# Side-chain edits in a minibinder against a DUF2442 domain-containing protein

An aspartate on a strand of the target, a DUF2442 domain-containing protein from Cyanophyceae, lay among arginine, serine and glutamine side chains of a 77-residue minibinder. All structures and binding outcomes described here were computed, not measured.

Target sequence: MICPKITSAKIIENYTLLVTFSNHQTRKYNCEKLTENPAFLPLKQYSFFKNFQIDPSGSGIVWNDEIDISEYEIWTNGIQESALDQLSTSVNPDHD

Starting binder sequence: NSVLSEEELRRIFAKVMAEVAKRRGMEFDVENPEESFEKSGMSERQLAKIAKELGLSEEEIEQLIEYRERLKAKFLQ

Co-folded model of the target and the binder:
Amino acid sequence: MICPKITSAKIIENYTLLVTFSNHQTRKYNCEKLTENPAFLPLKQYSFFKNFQIDPSGSGIVWNDEIDISEYEIWTNGIQESALDQLSTSVNPDHD
Amino acid sequence: NSVLSEEELRRIFAKVMAEVAKRRGMEFDVENPEESFEKSGMSERQLAKIAKELGLSEEEIEQLIEYRERLKAKFLQ
Repeated sequence: MICPKITSAKIIENYTLLVTFSNHQTRKYNCEKLTENPAFLPLKQYSFFKNFQIDPSGSGIVWNDEIDISEYEIWTNGIQESALDQLSTSVNPDHD
Repeated sequence: NSVLSEEELRRIFAKVMAEVAKRRGMEFDVENPEESFEKSGMSERQLAKIAKELGLSEEEIEQLIEYRERLKAKFLQ
């Protein structure tokens, strides 16, 4: 199985990114948990968190030279929504 | 050409990972560097940056990046 590259990302909730990958799949990644590590504490400031960039190679989300997270981290530890939720199949979306 | 063996690649990769972990105040398990990679989320960007600071050539850095890709594929099995 190949880990895809990041193609886009947007903020959908406080400190949560919705990340889209080159295989058109998505992951929700809550960055708040990263702040349990002191190296990532600046992310607690929303103004810092919102000013992210996608690495040109699609290999990560970058806030500055020292603070980034890899595409692998997001792909493996992000939350995958159900296929119905992600694809919006027009079938009843509240099915669990 | 600067072709690194699998053993050399593994050893150097672990050294780079240890340096990234040190800068981030994270523990690094020298006995289980592959598990440390899985949990650390070390980016290709950090790998290349630290490898260059440690004096690796462009060719060696590319081999490490490729090794990182192989390790990712292995863990996604």

That aspartate, Asp68, shared an acidic stretch with Asp65 and Glu66, while target Met1, Cys3, Tyr72 and Trp75 formed a hydrophobic patch. Each mutant was compared with the working design, the best so far. Edited residues belong to the binder, and their contact partners to the target.

## Arginine 45 to glutamate, leucine 76 to lysine

Arg45, in helix 3, formed salt bridges with Asp65 and Asp68; Leu76, in helix 4, covered the hydrophobic patch. Together the edits were predicted to weaken binding greatly. No reliable pose emerged. An acid among acids and a charge on nonpolar surface were both plausible causes.

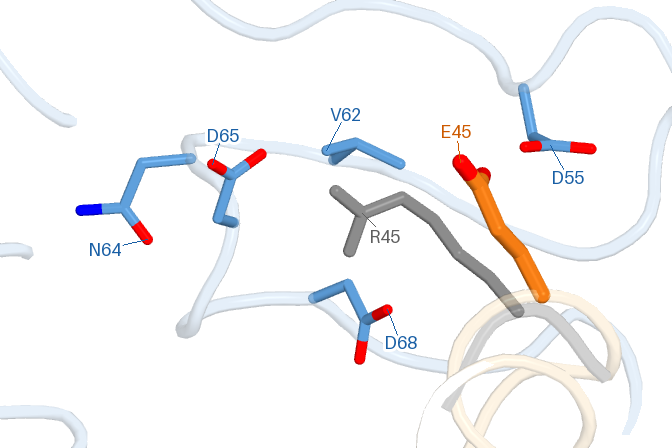
Arginine 45 to glutamate, overlaid on the earlier pose near Asp65 and Asp68, with the old side chain gray, the new orange and target residues blue. The close-ups each come from a single predicted structure, whose polar contacts are dashed; a bond that most other predictions lack is treated as absent in the text.

## Serine 43 to alanine, phenylalanine 75 to proline

Loop residue Ser43 hydrogen-bonded to Asp68, and Phe75 grazed Tyr72. Predicted affinity was far lower. Ala43 bonded to Asp68 through its backbone, while Pro75 made no lasting contact. The missing hydroxyl or proline's disruption of helix 4 may have been responsible.

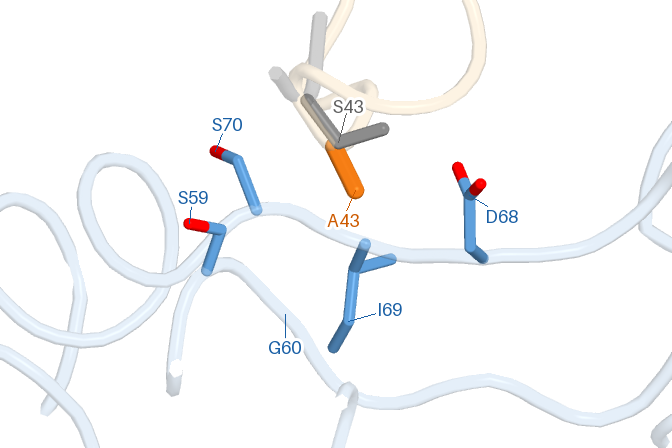
Serine 43 to alanine, near target Asp68 and Ser70.

## Glycine 41 to tyrosine, glutamine 46 to histidine, leucine 76 to tryptophan

The Gly41 backbone bonded to Ser70, Gln46 bonded to Asp65 and Asp68, and Leu76 lay on the patch. This mutant was predicted to bind much worse and could not be placed with confidence. Added bulk may have crowded the interface.

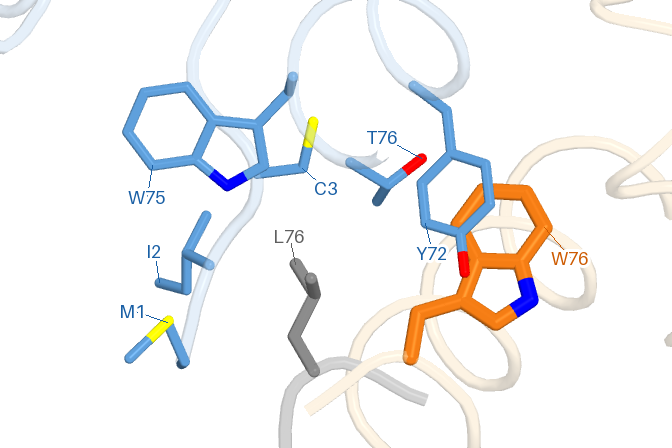
Leucine 76 to tryptophan, overlaid on the earlier pose near target Met1, Cys3 and Trp75.

## Glutamate 44 to lysine, lysine 72 to threonine

Glu44 skirted Lys5, Ser57 and Ser59; Lys72 rested on Cys3 and Tyr72 and paired with Glu71. Predicted affinity was essentially unchanged, and neither edit was kept. Lys44 hydrogen-bonded to Ser57, while Thr72 retained only Tyr72. Gains and losses may have cancelled.

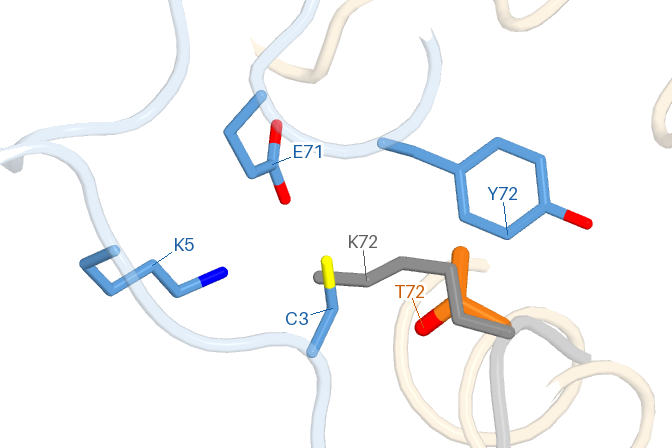
Lysine 72 to threonine, near target Cys3, Glu71 and Tyr72.

## Glutamine 46 to glutamate, phenylalanine 75 to histidine, leucine 76 to phenylalanine

Gln46 bonded to the acidic stretch, Phe75 bordered the patch, and Leu76 occupied it. The combination was predicted to weaken binding sharply. Without a dependable pose the cause remained uncertain, although Glu46 could have repelled target Asp68.

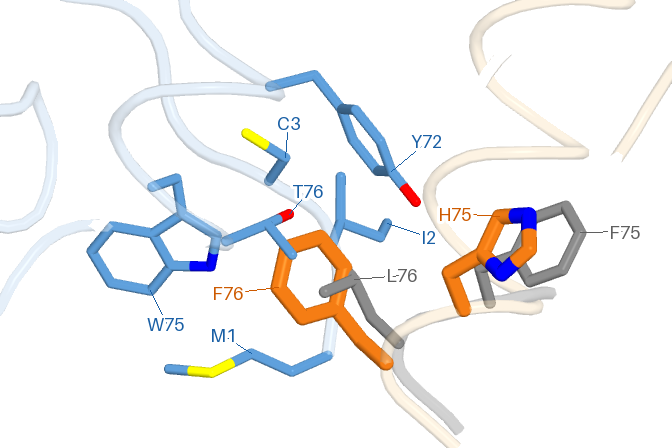
Leucine 76 to phenylalanine and phenylalanine 75 to histidine, near target Met1, Tyr72 and Trp75.

## Arginine 68 to aspartate

Binder Arg68, in helix 4, formed a salt bridge with Glu71. Reversing its charge lowered predicted affinity. The new aspartate found no stable partner, and binder Lys72 left Cys3. A negative charge probably suited the surroundings of Glu71 poorly.

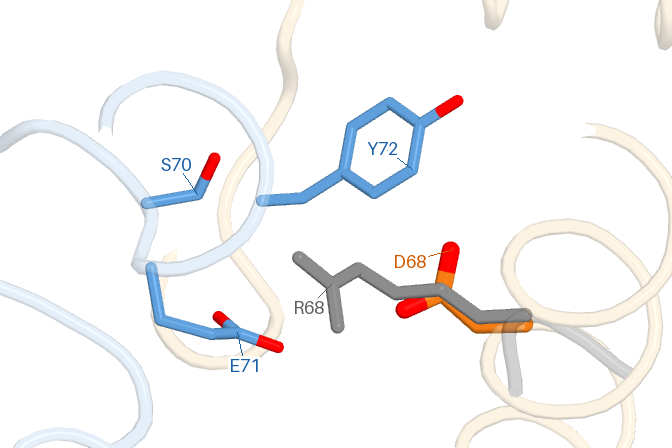
Arginine 68 to aspartate, near target Ser70, Glu71 and Tyr72.

## Methionine 42 to histidine, serine 43 to tyrosine

Met42 brushed Ser70, while Ser43 lay against it and bonded to Asp68. The mutant was predicted to bind far worse. His42 reached Phe40, Ile69 and Glu73, but Tyr43 lost contact and binder Arg24 left Ala39 and Phe40. The rings apparently shifted the binder on the target.

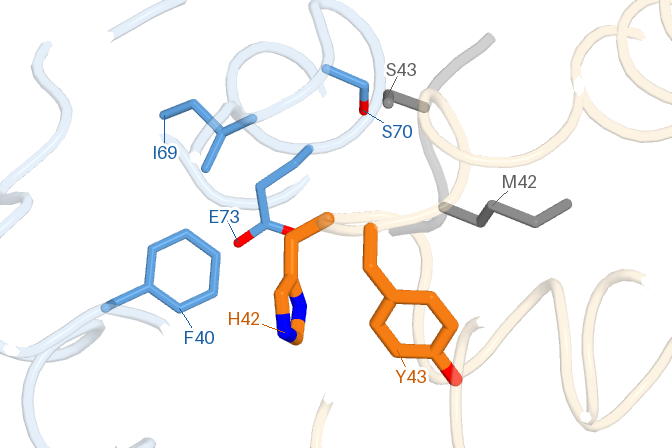
Methionine 42 to histidine and serine 43 to tyrosine near target Phe40 and Ser70, with the old binder overlaid on the new pose.

## Arginine 24 to lysine, arginine 68 to asparagine

Arg24, in helix 1, touched Ala39 and Phe40 and paired with target Asp68; binder Arg68 paired with Glu71. Predicted binding stayed about level, and the starting design was retained. Lys24 preserved its salt bridge, whereas Asn68 had no steady partner. The Glu71 bridge thus seemed dispensable, suggesting that aspartate's earlier penalty involved its charge.

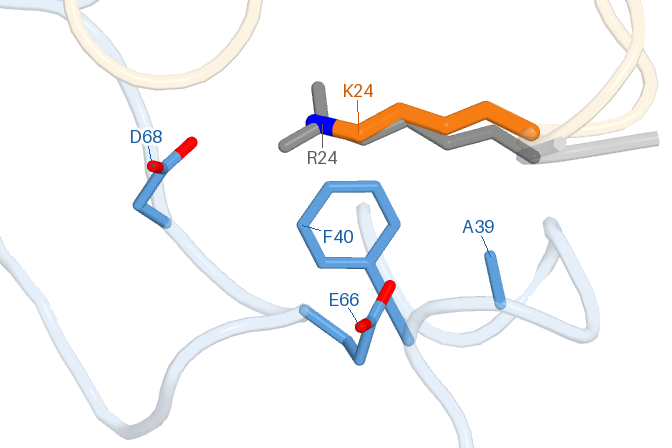
Arginine 24 to lysine, near target Ala39, Phe40 and Asp68.

## Arginine 45 to valine, lysine 72 to isoleucine

Arg45 touched Val62 and bridged Asp65 and Asp68; Lys72 paired with Glu71 but sat near the like-charged Lys5. These edits were predicted to strengthen binding, and both entered the working design. Val45 rested on Asp55, Ile72 held Cys3 and Tyr72, and binder Phe75 settled against Tyr72. Nonpolar packing and reduced repulsion may have outweighed the lost salt bridges, though neither edit was tested alone.

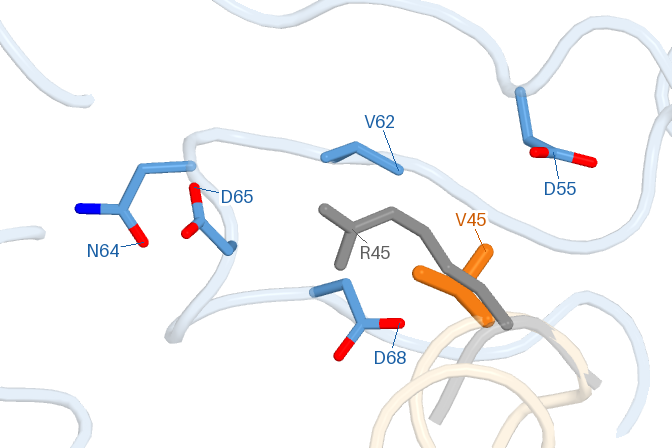
Arginine 45 to valine, near target Asp55, Val62 and Asp65.

## Alanine 73 to leucine, leucine 76 to phenylalanine

Ala73 scarcely reached Met1, and Leu76 touched Met1, Cys3 and Trp75. Predicted affinity was lower with the larger pair. Leu73 met Ile2, while Phe76 gained Pro4 and Tyr72 but lost Cys3. Fit may have mattered more than coverage.

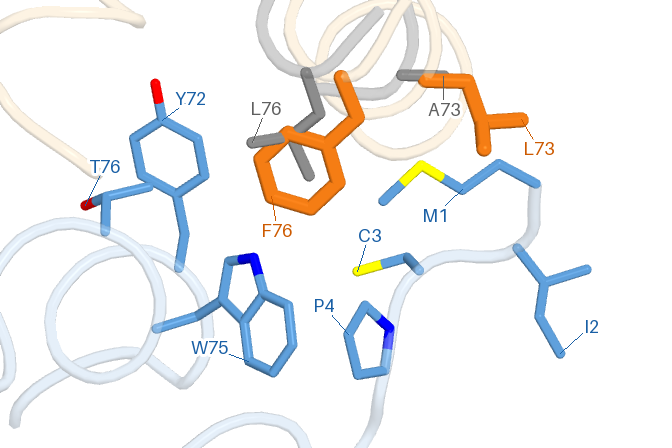
Leucine 76 to phenylalanine and alanine 73 to leucine, near target Ile2, Cys3 and Tyr72.

## Glutamate 44 to glutamine

Glu44, at the start of helix 3, now hydrogen-bonded to Ser59. The mutant was predicted to bind better and became the working design. Gln44 bonded to Ser57 while still lying against Ser59. A neutral amide, able to donate and accept hydrogen bonds, plausibly suited this serine loop on an acidic face.

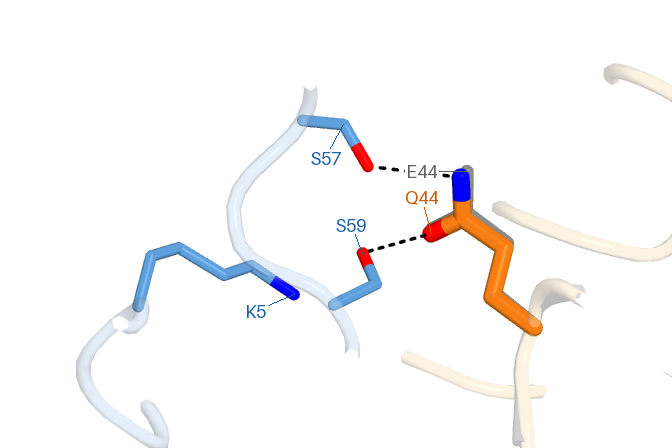
Glutamate 44 to glutamine, near target Lys5, Ser57 and Ser59.

## Valine 45 to glutamine

Val45 lay against Asp55 and Asp68. Its replacement was predicted to weaken binding greatly. Gln45 stayed on Asp55, adding a backbone hydrogen bond, but binder Ser43 and Gln44 lost their packing with Ser70 and Ser59. A compact side chain probably seated these neighbors better.

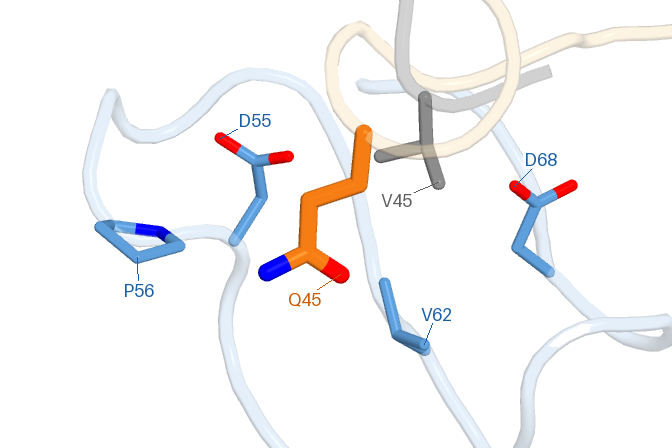
Valine 45 to glutamine, near target Asp55, Val62 and Asp68.

## Glycine 25 to phenylalanine, glutamine 46 to leucine, alanine 51 to leucine

Gly25, in a loop, and Ala51, in helix 3, had no stable partners; Gln46 bonded to Asp65 and Asp68. Predicted affinity was higher, and all three edits were carried forward. Phe25 covered Pro38 and Ala39, Leu46 bonded to Asp68 through its backbone, and Leu51 remained out of contact. Binder Arg23 gained a salt bridge with Glu66. The new nonpolar contact may have helped, but its share was not isolated.

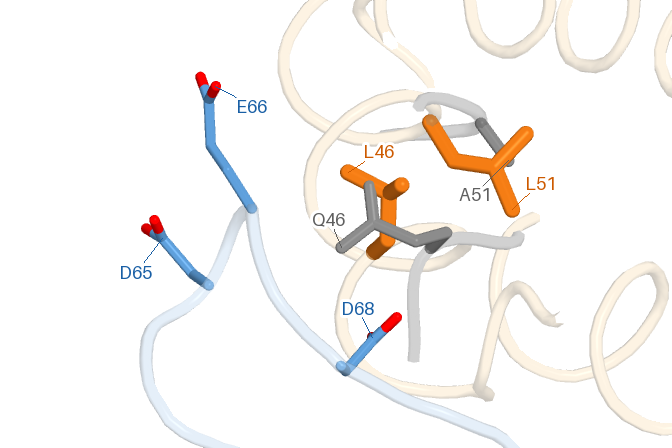
Glutamine 46 to leucine and alanine 51 to leucine, with target Asp65, Glu66 and Asp68.

## Methionine 42 to isoleucine, leucine 47 to phenylalanine, glutamate 69 to aspartate

Met42 grazed Asp68 and Ser70, Leu47 had no steady partner, and Glu69 paired with Lys5. Much weaker binding was predicted. Ile42 and Phe47 added no contacts, and Asp69 lost the salt bridge while remaining near the like-charged Glu71. The shorter acid probably fell short of Lys5.

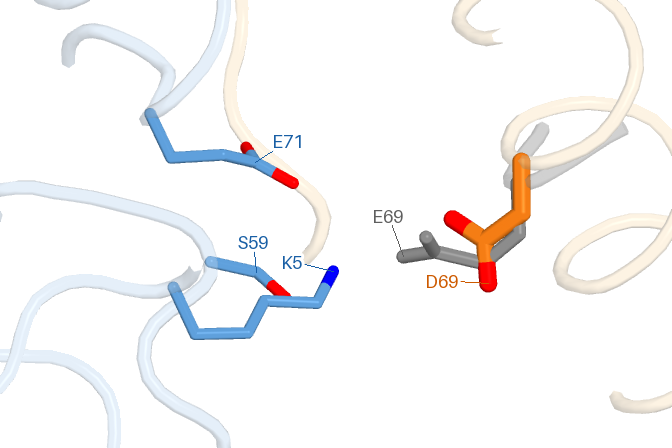
Glutamate 69 to aspartate, near target Lys5, Ser59 and Glu71.

## Methionine 42 to isoleucine

Met42 made only glancing contact with Asp68 and Ser70. Alone, this edit lowered predicted affinity. Ile42 was equally peripheral, although binder Val45 lost Asp55. The contacts offered no clear explanation.

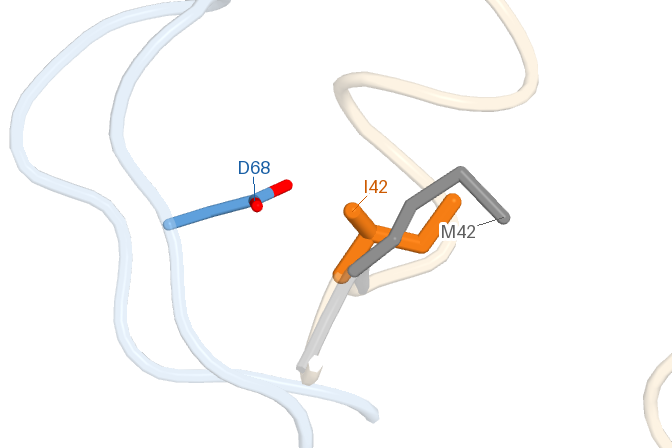
Methionine 42 to isoleucine, near target Asp68.

## Methionine 42 to isoleucine, glutamate 69 to aspartate, phenylalanine 75 to leucine

Met42 bordered Asp68 and Ser70, Glu69 paired with Lys5, and Phe75 leaned on Tyr72. This mutant was predicted to bind worse. Leu75 kept Tyr72, but Asp69 lost contact. Since Ile42 alone was also unfavorable, the other edits could not be assigned a cost.

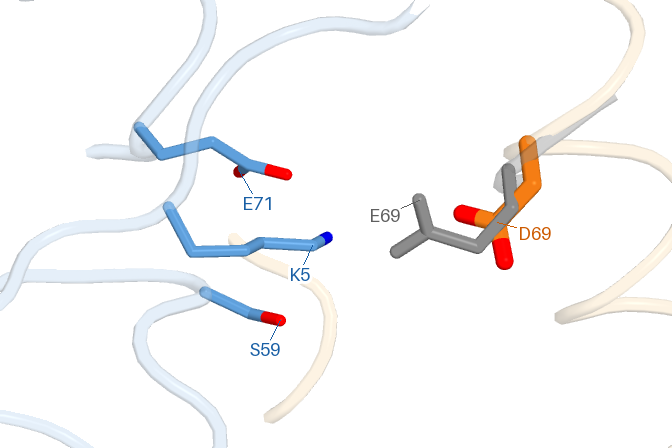
Glutamate 69 to aspartate, with target Lys5 and Glu71.

## The final design and what the predictions favored

The best design carried Phe25, Gln44, Val45, Leu46, Leu51 and Ile72. It was predicted to bind far better than the start, with a confidently modelled interface.

Final binder sequence: NSVLSEEELRRIFAKVMAEVAKRRFMEFDVENPEESFEKSGMSQVLLAKILKELGLSEEEIEQLIEYRERLIAKFLQ

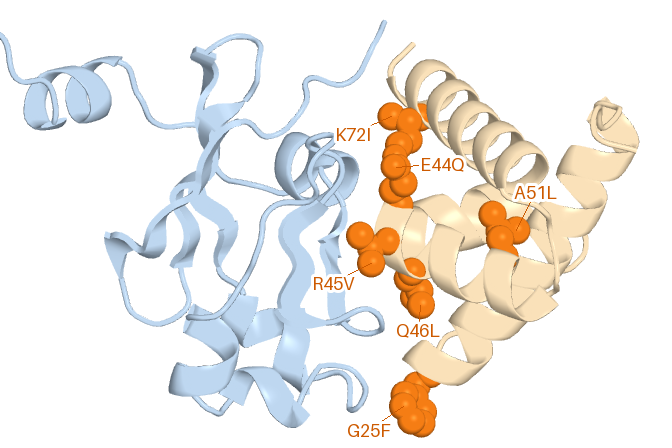
The final complex, with the target pale blue, the binder pale orange and the changed side chains as orange spheres.

At the center, the predictions favored binder Gly41 and Ser43 hydrogen-bonding to target Ser70 and Asp68, methionine between them, and a positive residue at 24 paired with Asp68. Helix 3 did best with a neutral amide at 44 and compact valine at 45, and accepted leucine at 46. On the flanks, the favored design placed nonpolar Phe25 on target Pro38 and Ala39, and Ile72, Phe75 and Leu76 on the hydrophobic patch. Binder Arg23 and Lys49 complemented the acidic stretch, and Glu69 reached target Lys5.

Single edits argued against isoleucine at binder position 42, glutamine at 45 and aspartate at 68. Less certainly, combined edits disfavored bulky rings at 41 to 43, acids at 45 or 46, proline in helix 4, and charged or aromatic replacements for Leu76.